Interviewer: The target is a glutaredoxin domain-containing protein from Clostridium botulinum: MIKVIGKENCPKCYITKKRLTDNEINFQYIDFEKDLNEKEQNEYISIARKQGQMALPLLFKNNTLVKTEDIL

The starting antibody Fv, numbered sequentially along its heavy (HC) and light (LC) chains, is: VH: QVQLQQSGAELAKPGASVNLSCKASGYTFTSQGMHWVKQRPGQGLEWIGYINPKTGDTSYNQQFKDKATLTADKSSSTAYMQLSRLTYEDSSVYYCARAYQEEDDDIFYMDVWGTGTTVTVSS VL: DVLMTQIPLSLPVSLGDQASISCRSSQNLQFSNGDNLLEWYLQKPGQSPKLLIYKATNRFSGVPDRFSGSGSGTDFTLKISRVEAEDLGVYYCFQDYYFTGTFGSGTKLEIK

Computed backbone of the complex, before any changes:
């Protein structure tokens, strides 16, 4: 299962979705601001920060934070 | 001893670009993030953005996303900020600051700051 | 975007006074493990900023115990129990919780 956590007005999020779609990779897209409550937001922030990541999008493969290149 | 050595003062004309550097020493450069901060004369601190030097991933204050470009060179342990299409309002002191994170912690804090680089935009 | 509001903007004191500085966030800064992701920085005249407090209450190494931080969620306070001359300067709260950083507007601690 591939998940992408992004937001609106995020060019890198758009590019990431387009790259996955163009490569025919199935993924769930979740909007950080619109689709997550505060508790869920906090959990994703914790995962990202422990990996030194302060930027969206976040990509997960089987609940493990990965980079786009690791999927393609 | 952890130190961040910033490049020297810049004098530039409107419309030009400048590249500011922040050389890290005394720690593993790729182990910690880097913030960049702007301060206009007599004004407060403005957060510009952050870079993860291990991955190259960046986050920007929306107001600076078309002004500042953050990069990092692992081989020289140096973070860079390019400021483009300079205006008089870009005249400021610019700081780099290490975003220190203890292993397995979710907290970053700016424990070491550079001494700042003054950019003056004048015709 | 997270807004950080500091009060007061200017705080005139006499040496030896208590001082109290307020910081309010437009969004909750309390993390799921209970940590409050709020920092305090001091910039003395002519110097780079220096870290005073992290996690809202933790003094950074070398910071005197007359500095104390408190608060949770959206409302935070920095207190100085006995102001010394070396404490003068501008105090900033800061958050970087929501993938962006925000400084408060600053509070200038100065002599009456």
């Amino acid at each position: 299962m591939i998940k992408v956590i992004g937001k609106e007005n995020c060019p890198k999020c758009y590019i990431t979705k387009k790259r996955l779609t163009d490569n025919e990779i199935n993924f769930q897209y979740i909007d950080f601001e619109k689709d997550l409550n505060e508790k869920e937001q906090n959990e994703y922030i914790s995962i990202a920060r422990k990996q030194g990541q302060m930027a969206l999008p976040l990509l997960f493969k089987n609940n493990t934070l990965v980079k786009t290149e690791d999927i393609l | 001893q952890v130190q961040l050595q910033q490049s020297g003062a810049e004098l530039a004309k409107p419309g030009a670009s400048v590249n500011l550097s922040c050389k890290a020493s005394g720690y593993t450069f790729t182990s910690q993030g880097m913030h960049w901060v702007k301060q206009r004369p007599g004004q407060g601190l403005e957060w510009i953005g952050y870079i993860n030097p291990k991955t190259g991933d960046t986050s920007y204050n929306q107001q600076f996303k078309d002004k500042a470009t953050l990069t990092a060179d692992k081989s020289s342990s140096t973070a860079y900020m390019q400021l483009s299409r300079l205006t008089y309002e870009d005249s400021s002191v610019y700081y780099c600051a290490r975003a220190y994170q203890e292993e397995d912690d979710d907290i970053f804090y700016m424990d070491v700051w550079g001494t700042g680089t003054t950019v003056t935009v004048s015709s | 975007d997270v807004l950080m509001t500091q009060i007061p903007l200017s705080l005139p004191v006499s040496l030896g006074d208590q001082a109290s500085i307020s910081c309010r966030s437009s969004q909750n800064l309390q993390f799921s493990n209970g940590d409050n992701l709020l920092e305090w920085y001091l910039q003395k005249p002519g110097q780079s900023p220096k870290l005073l407090i992290y996690k809202a209450t933790n003094r950074f190494s070398g910071v005197p115990d007359r500095f104390s931080g408190s608060g949770s969620g959206t409302d935070f306070t920095l207190k100085i129990s006995r102001v010394e001359a070396e404490d003068l300067g501008v105090y900033y709260c800061f958050q970087d919780y929501y993938f962006t950083g925000t400084f408060g507007s600053g509070t200038k601690l100065e002599i009456k």

Designer: Every structure and outcome here comes from comparing computed predictions, not from measurement.

Interviewer: Should I prioritize aspartate in place of LC Phe99 when choosing which binders to make?

Designer: No, predicted binding falls sharply. The phenylalanine, in CDR-L3, rests against a largely nonpolar patch of target Phe32, Ile45, Ala48, Met54, Ala55 and Leu56. With aspartate, no reliable bound arrangement emerges. Losing the ring and burying a charge there are probably both costly.

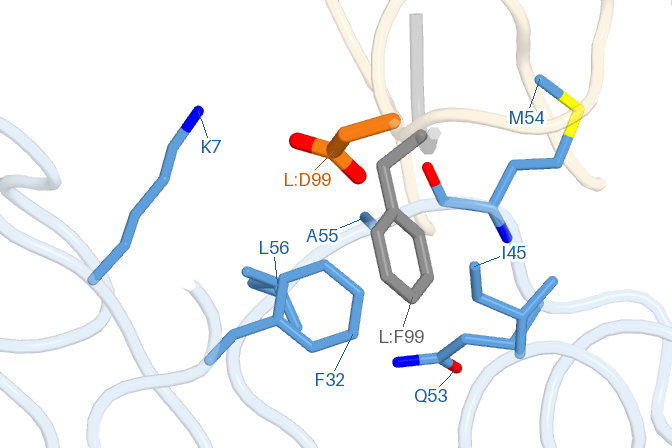
Aspartate in place of LC Phe99, overlaid on the earlier pose near target Phe32, Ile45 and Met54, with the old side chain gray, the new one orange and target residues blue. In every panel, a dashed line is a polar contact in that particular model; only those that persist from model to model count as bonds in the text.

Interviewer: Is methionine in place of LC Phe99 expected to enhance or reduce affinity?

Designer: It is expected to reduce it. Methionine keeps target Met54, Ala55 and Leu56 and reaches Leu58, but gives up packing against Phe32, Ile45 and Ala48. A flexible nonpolar chain apparently covers this patch less well than a flat ring.

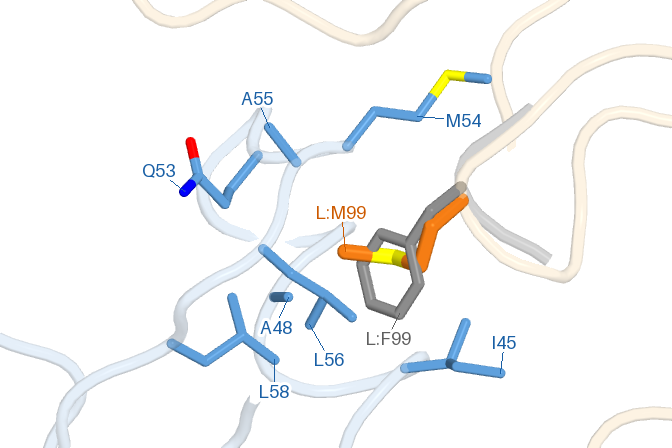
Methionine in place of LC Phe99, near target Met54, Ala55, Leu56 and Leu58.

Interviewer: True or false: with glycine in place of LC Tyr97, the variant and the starting design bind about equally?

Designer: False; the variant is predicted to bind far better and becomes the current lead. This CDR-L3 tyrosine hydrogen-bonds to target Asn42 and lies against Ile45, whereas glycine only grazes Ile45 and Arg49. However, LC Tyr98 takes over the bond to target Asn42, LC Leu37 meets target Arg49, and HC Ser59 meets target Met54. Removing the ring may let the surrounding interface settle better.

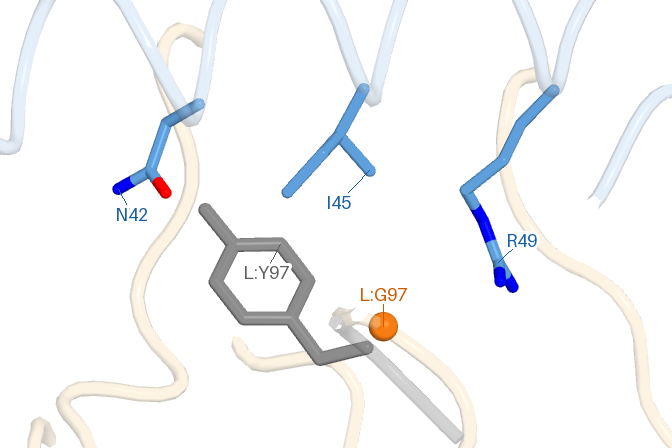
Glycine in place of LC Tyr97, near target Asn42, Ile45 and Arg49.

Interviewer: I need a binder at least as good as the current lead. Does glutamate in place of HC His35 clear that bar?

Designer: No, it is predicted to fall far short. The histidine, in CDR-H1, only brushes target Met54, and glutamate makes no lasting contact. That small difference doesn't explain the loss, though a negative charge so near the methionine may be unfavorable.

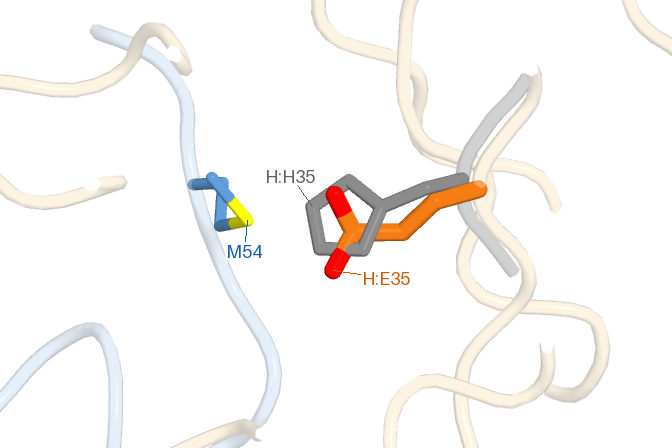
Glutamate in place of HC His35, near target Met54.

Interviewer: Is valine in place of HC Tyr50 likely to make the binder stickier?

Designer: No, it is modelled as less sticky. Valine still touches target Met54, but cannot supply the tyrosine's hydrogen bond to the backbone of target Gly52. Elsewhere in CDR-H2, HC Asn52 and Ser59 also lose their bonds to the target backbone. New contacts, including a salt bridge from HC Asp57 to target Lys12, apparently don't compensate.

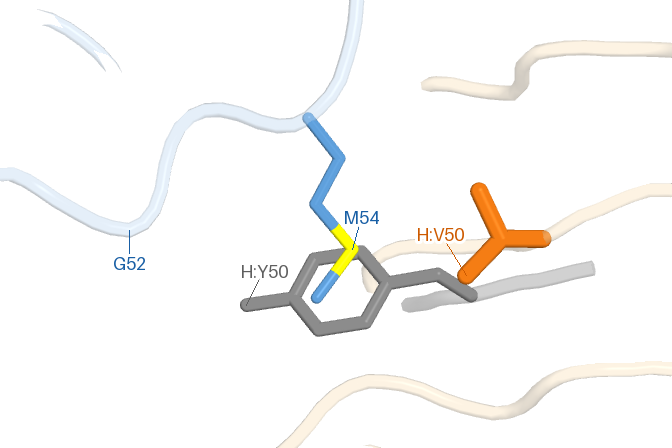
Valine in place of HC Tyr50, near target Gly52 and Met54.

Interviewer: Take isoleucine in place of HC Ser59, lysine in place of HC Phe108 and phenylalanine in place of LC Leu37. Would that hurt the binder's grip?

Designer: Yes, predicted binding weakens greatly, and the complex can't be placed with confidence. In the current lead, the serine bonds to the backbone of target Met54, the phenylalanine covers Arg49, Gly52 and Met54, and the leucine touches Arg49. Added charge or crowding could disrupt this cluster, but no single replacement can be blamed.

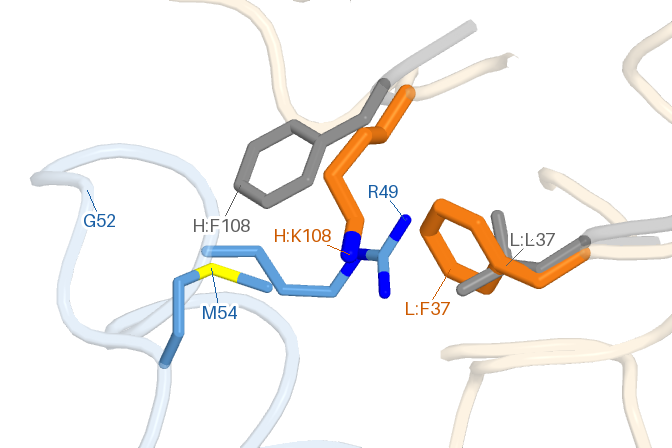
Lysine in place of HC Phe108 and phenylalanine in place of LC Leu37, near target Arg49, Gly52 and Met54.

Interviewer: Should I prioritize tryptophan in place of HC Phe108?

Designer: Yes, predicted binding rises, and this becomes the current lead. From CDR-H3, tryptophan contacts the same target residues: Arg49, Gly52 and Met54. Its larger ring plausibly covers them more fully, since arginine and methionine both sit well against aromatic faces.

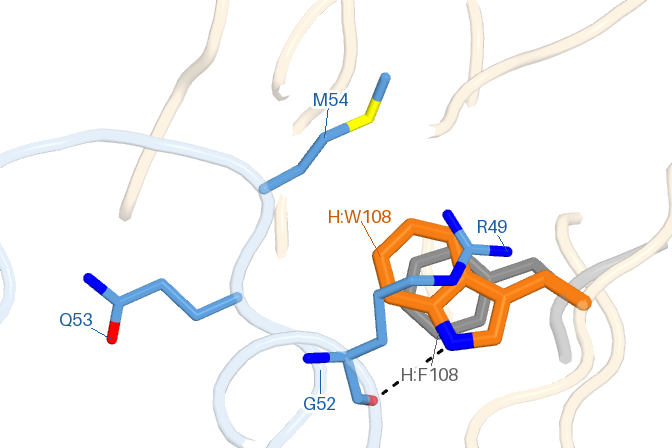
Tryptophan in place of HC Phe108, near target Arg49, Gly52 and Met54.

Interviewer: What about aspartate in place of HC Asn52, isoleucine in place of LC Leu37 and alanine in place of LC Tyr98: enhancing or reducing?

Designer: Together they are expected to reduce affinity greatly. The asparagine's hydrogen bond to the backbone of target Gly52 disappears, as does the tyrosine's to Asn42, and packing against target Arg49 and Ile45 thins. LC Asn28 also lets go of target Glu38. Several supports vanish at once, so their shares are unknown.

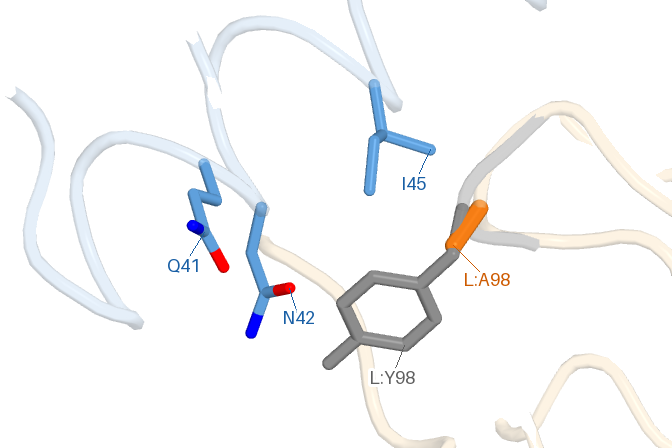
Alanine in place of LC Tyr98, near target Gln41, Asn42 and Ile45.

Interviewer: True or false: tyrosine in place of HC Ile107, glutamine in place of LC Asp96 and leucine in place of LC Tyr98 leave binding about equal to the current lead's?

Designer: False; computed binding is worse. Glutamine still hydrogen-bonds to target Arg49 but lacks the charge for the aspartate's salt bridge. Leucine keeps contact with target Ile45 without bonding to Asn42, while HC position 107 stays marginal. Either lost polar interaction could contribute.

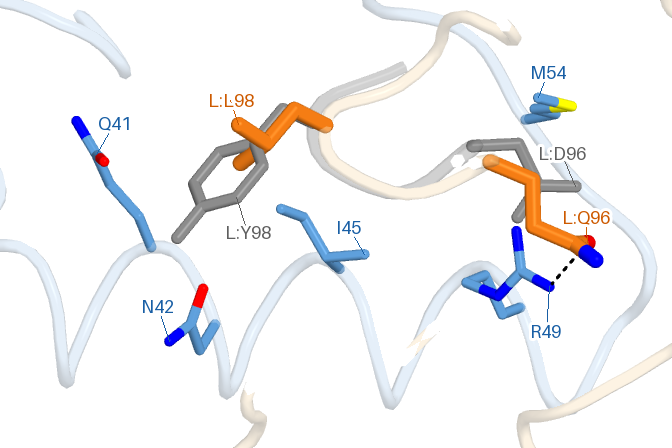
Glutamine in place of LC Asp96 and leucine in place of LC Tyr98, near target Asn42, Ile45 and Arg49.

Interviewer: With proline in place of HC Asp106, leucine in place of LC Gln30 and leucine in place of LC Gly97, is the binder at least as good as the current lead?

Designer: Yes, it roughly matches it in the predictions, but isn't carried forward. Proline, in CDR-H3, keeps the backbone hydrogen bond to target Arg49 while dropping the bond to Ser46. LC Leu97 settles against target Ile45, LC Tyr98 loses its bond to target Asn42, and LC Leu30 hardly reaches the target. Gains and losses may cancel.

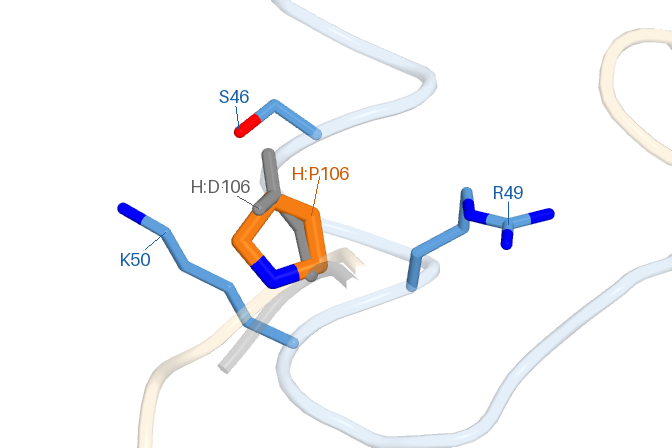
Proline in place of HC Asp106, near target Ser46, Arg49 and Lys50.

Interviewer: Are serine in place of HC Asp57, proline in place of HC Asp106 and lysine in place of LC Tyr98 likely to make it stickier?

Designer: No, predicted binding is about unchanged, so the current lead stays. HC position 57 only skims target Gln53 either way, and proline again preserves the backbone bond to target Arg49. Lysine gives up packing against target Ile45 but still bonds to Asn42, suggesting that a ring isn't essential there.

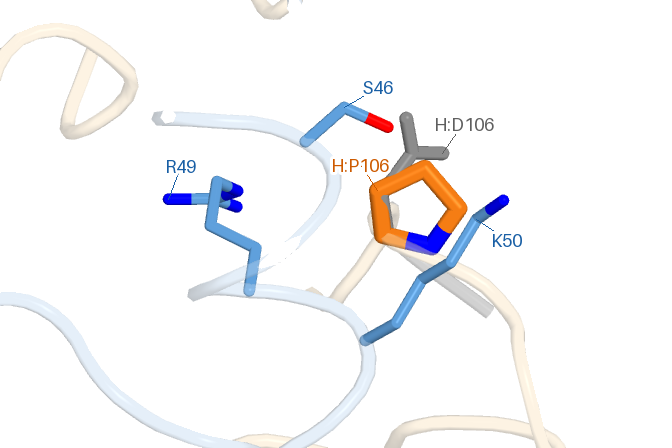
Proline in place of HC Asp106, with target Ser46, Arg49 and Lys50.

Interviewer: Would aspartate in place of HC Thr55, isoleucine in place of LC Ser32 and lysine in place of LC Tyr98 hurt the grip?

Designer: No, they are predicted to improve it, and all three enter the current lead. The threonine and serine scarcely reach the target. Now the aspartate, in CDR-H2, forms a salt bridge with target Lys67, and the isoleucine, in CDR-L1, lies against target Asn42 and Glu43. HC Asn52 adds a bond to the backbone of target Gln51. The new lysine makes only faint contact, so the other two look likelier contributors, though this trial doesn't separate them.

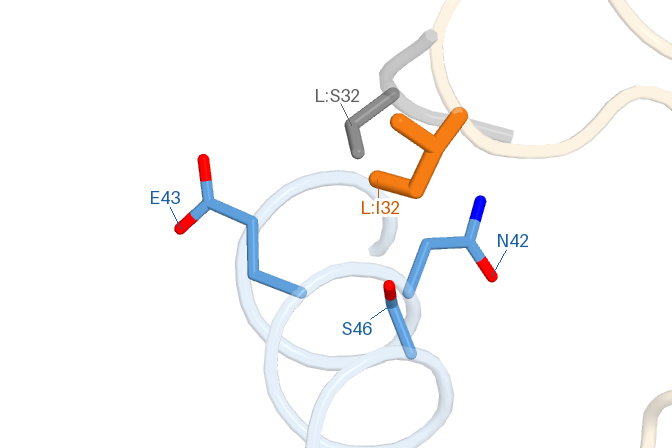
Isoleucine in place of LC Ser32, near target Asn42, Glu43 and Ser46.

Interviewer: Should I prioritize tyrosine in place of LC Phe99?

Designer: No, modelled binding drops steeply. The ring leaves its nonpolar patch and meets target Lys50 instead. HC His35 loses target Met54, and HC Trp108 loses target Gly52. Tyrosine adds only a hydroxyl, so the patch probably offers that group neither room nor a bonding partner.

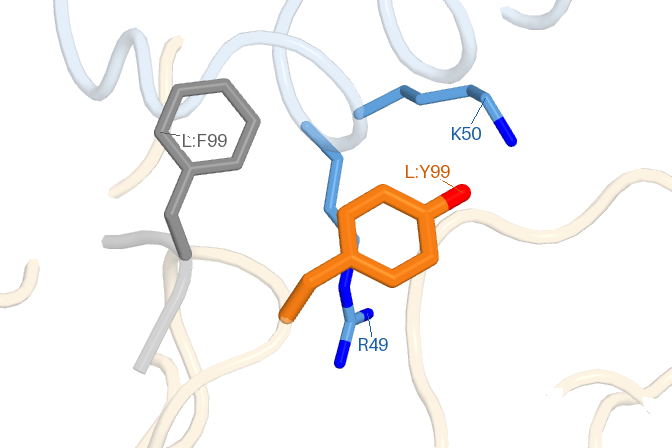
Tyrosine in place of LC Phe99, near target Arg49 and Lys50, with the old binder overlaid on the new pose.

Interviewer: Is phenylalanine in place of LC Asp96 expected to enhance or reduce affinity?

Designer: A large reduction is expected. This CDR-L3 position keeps its backbone bond to target Arg49 and its contact with Met54, but the salt bridge is gone. HC His35 and Trp47 also separate from target Met54, and HC Tyr50 loses its bond to target Gly52. The ring likely both removes a useful charge and disturbs the heavy chain's fit.

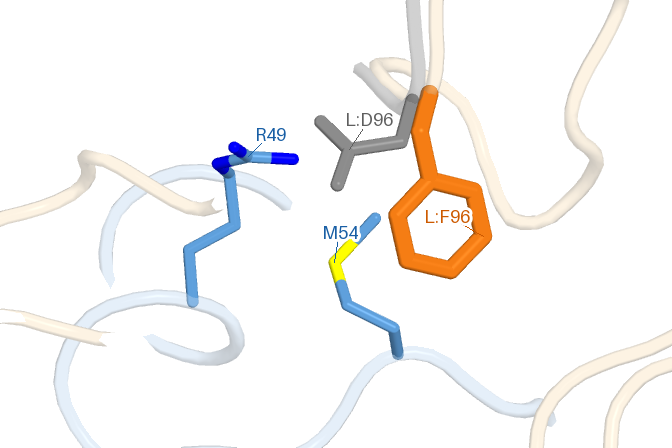
Phenylalanine in place of LC Asp96, near target Arg49 and Met54.

Interviewer: True or false: glutamine in place of HC Ile107, histidine in place of LC Lys98 and threonine in place of LC Phe99 leave binding about the same?

Designer: False; the variant is predicted to bind far worse, in a different orientation. Threonine merely brushes target Gln51 and Gly52, histidine lands on Met54, and glutamine stays peripheral. Losing the phenylalanine is a plausible cause given earlier trials, but it isn't isolated here.

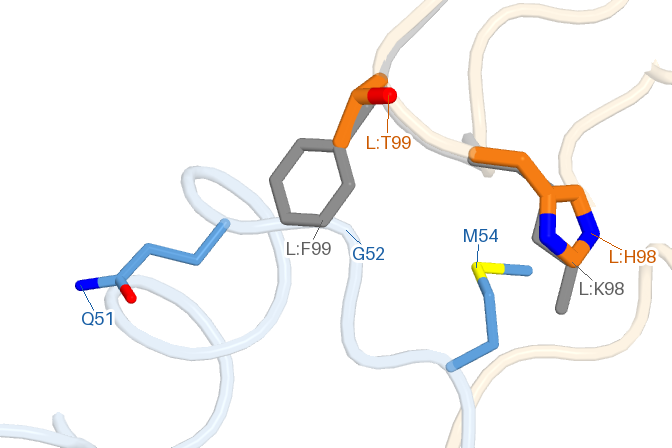
Threonine in place of LC Phe99 and histidine in place of LC Lys98, near target Gln51, Gly52 and Met54, with the old binder overlaid on the new pose.

Interviewer: Which design comes out best overall?

Designer: The one carrying HC Asp55 and Trp108 with LC Ile32, Gly97 and Lys98. It has a confidently modelled interface and is predicted to bind far better than the start. Its sequence is: VH: QVQLQQSGAELAKPGASVNLSCKASGYTFTSQGMHWVKQRPGQGLEWIGYINPKDGDTSYNQQFKDKATLTADKSSSTAYMQLSRLTYEDSSVYYCARAYQEEDDDIWYMDVWGTGTTVTVSS VL: DVLMTQIPLSLPVSLGDQASISCRSSQNLQFINGDNLLEWYLQKPGQSPKLLIYKATNRFSGVPDRFSGSGSGTDFTLKISRVEAEDLGVYYCFQDGKFTGTFGSGTKLEIK

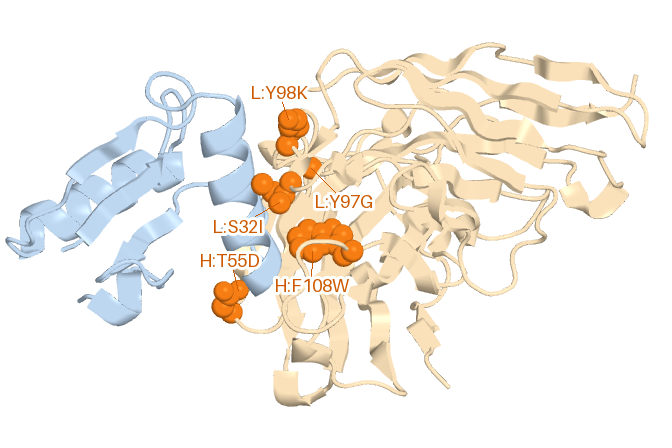
The whole final complex, with the target pale blue, the binder pale orange and side chains that differ from the start as orange spheres.

Interviewer: What does this target want from a binder?

Designer: The predictions favor an interface built around target Arg49, Met54 and the neighboring nonpolar patch. That means phenylalanine at LC 99 on the patch, aspartate at LC 96 pairing with the arginine, and a large aromatic at HC 108, with tryptophan ahead of phenylalanine. They also favor keeping HC His35 beside the methionine, and hydrogen-bond donors at HC 50 and probably HC 52 facing the target backbone.

At LC 97, glycine is preferred to tyrosine, although leucine is tolerated in combination. LC 98 and HC 106 also accept some combined replacements. At the edges, an acid at HC 55 and a nonpolar side chain at LC 32 are favored as a set with LC Lys98.

The predictions argue against polar or flexible substitutes at LC 99, an acid at HC 35, and giving up the charge at LC 96.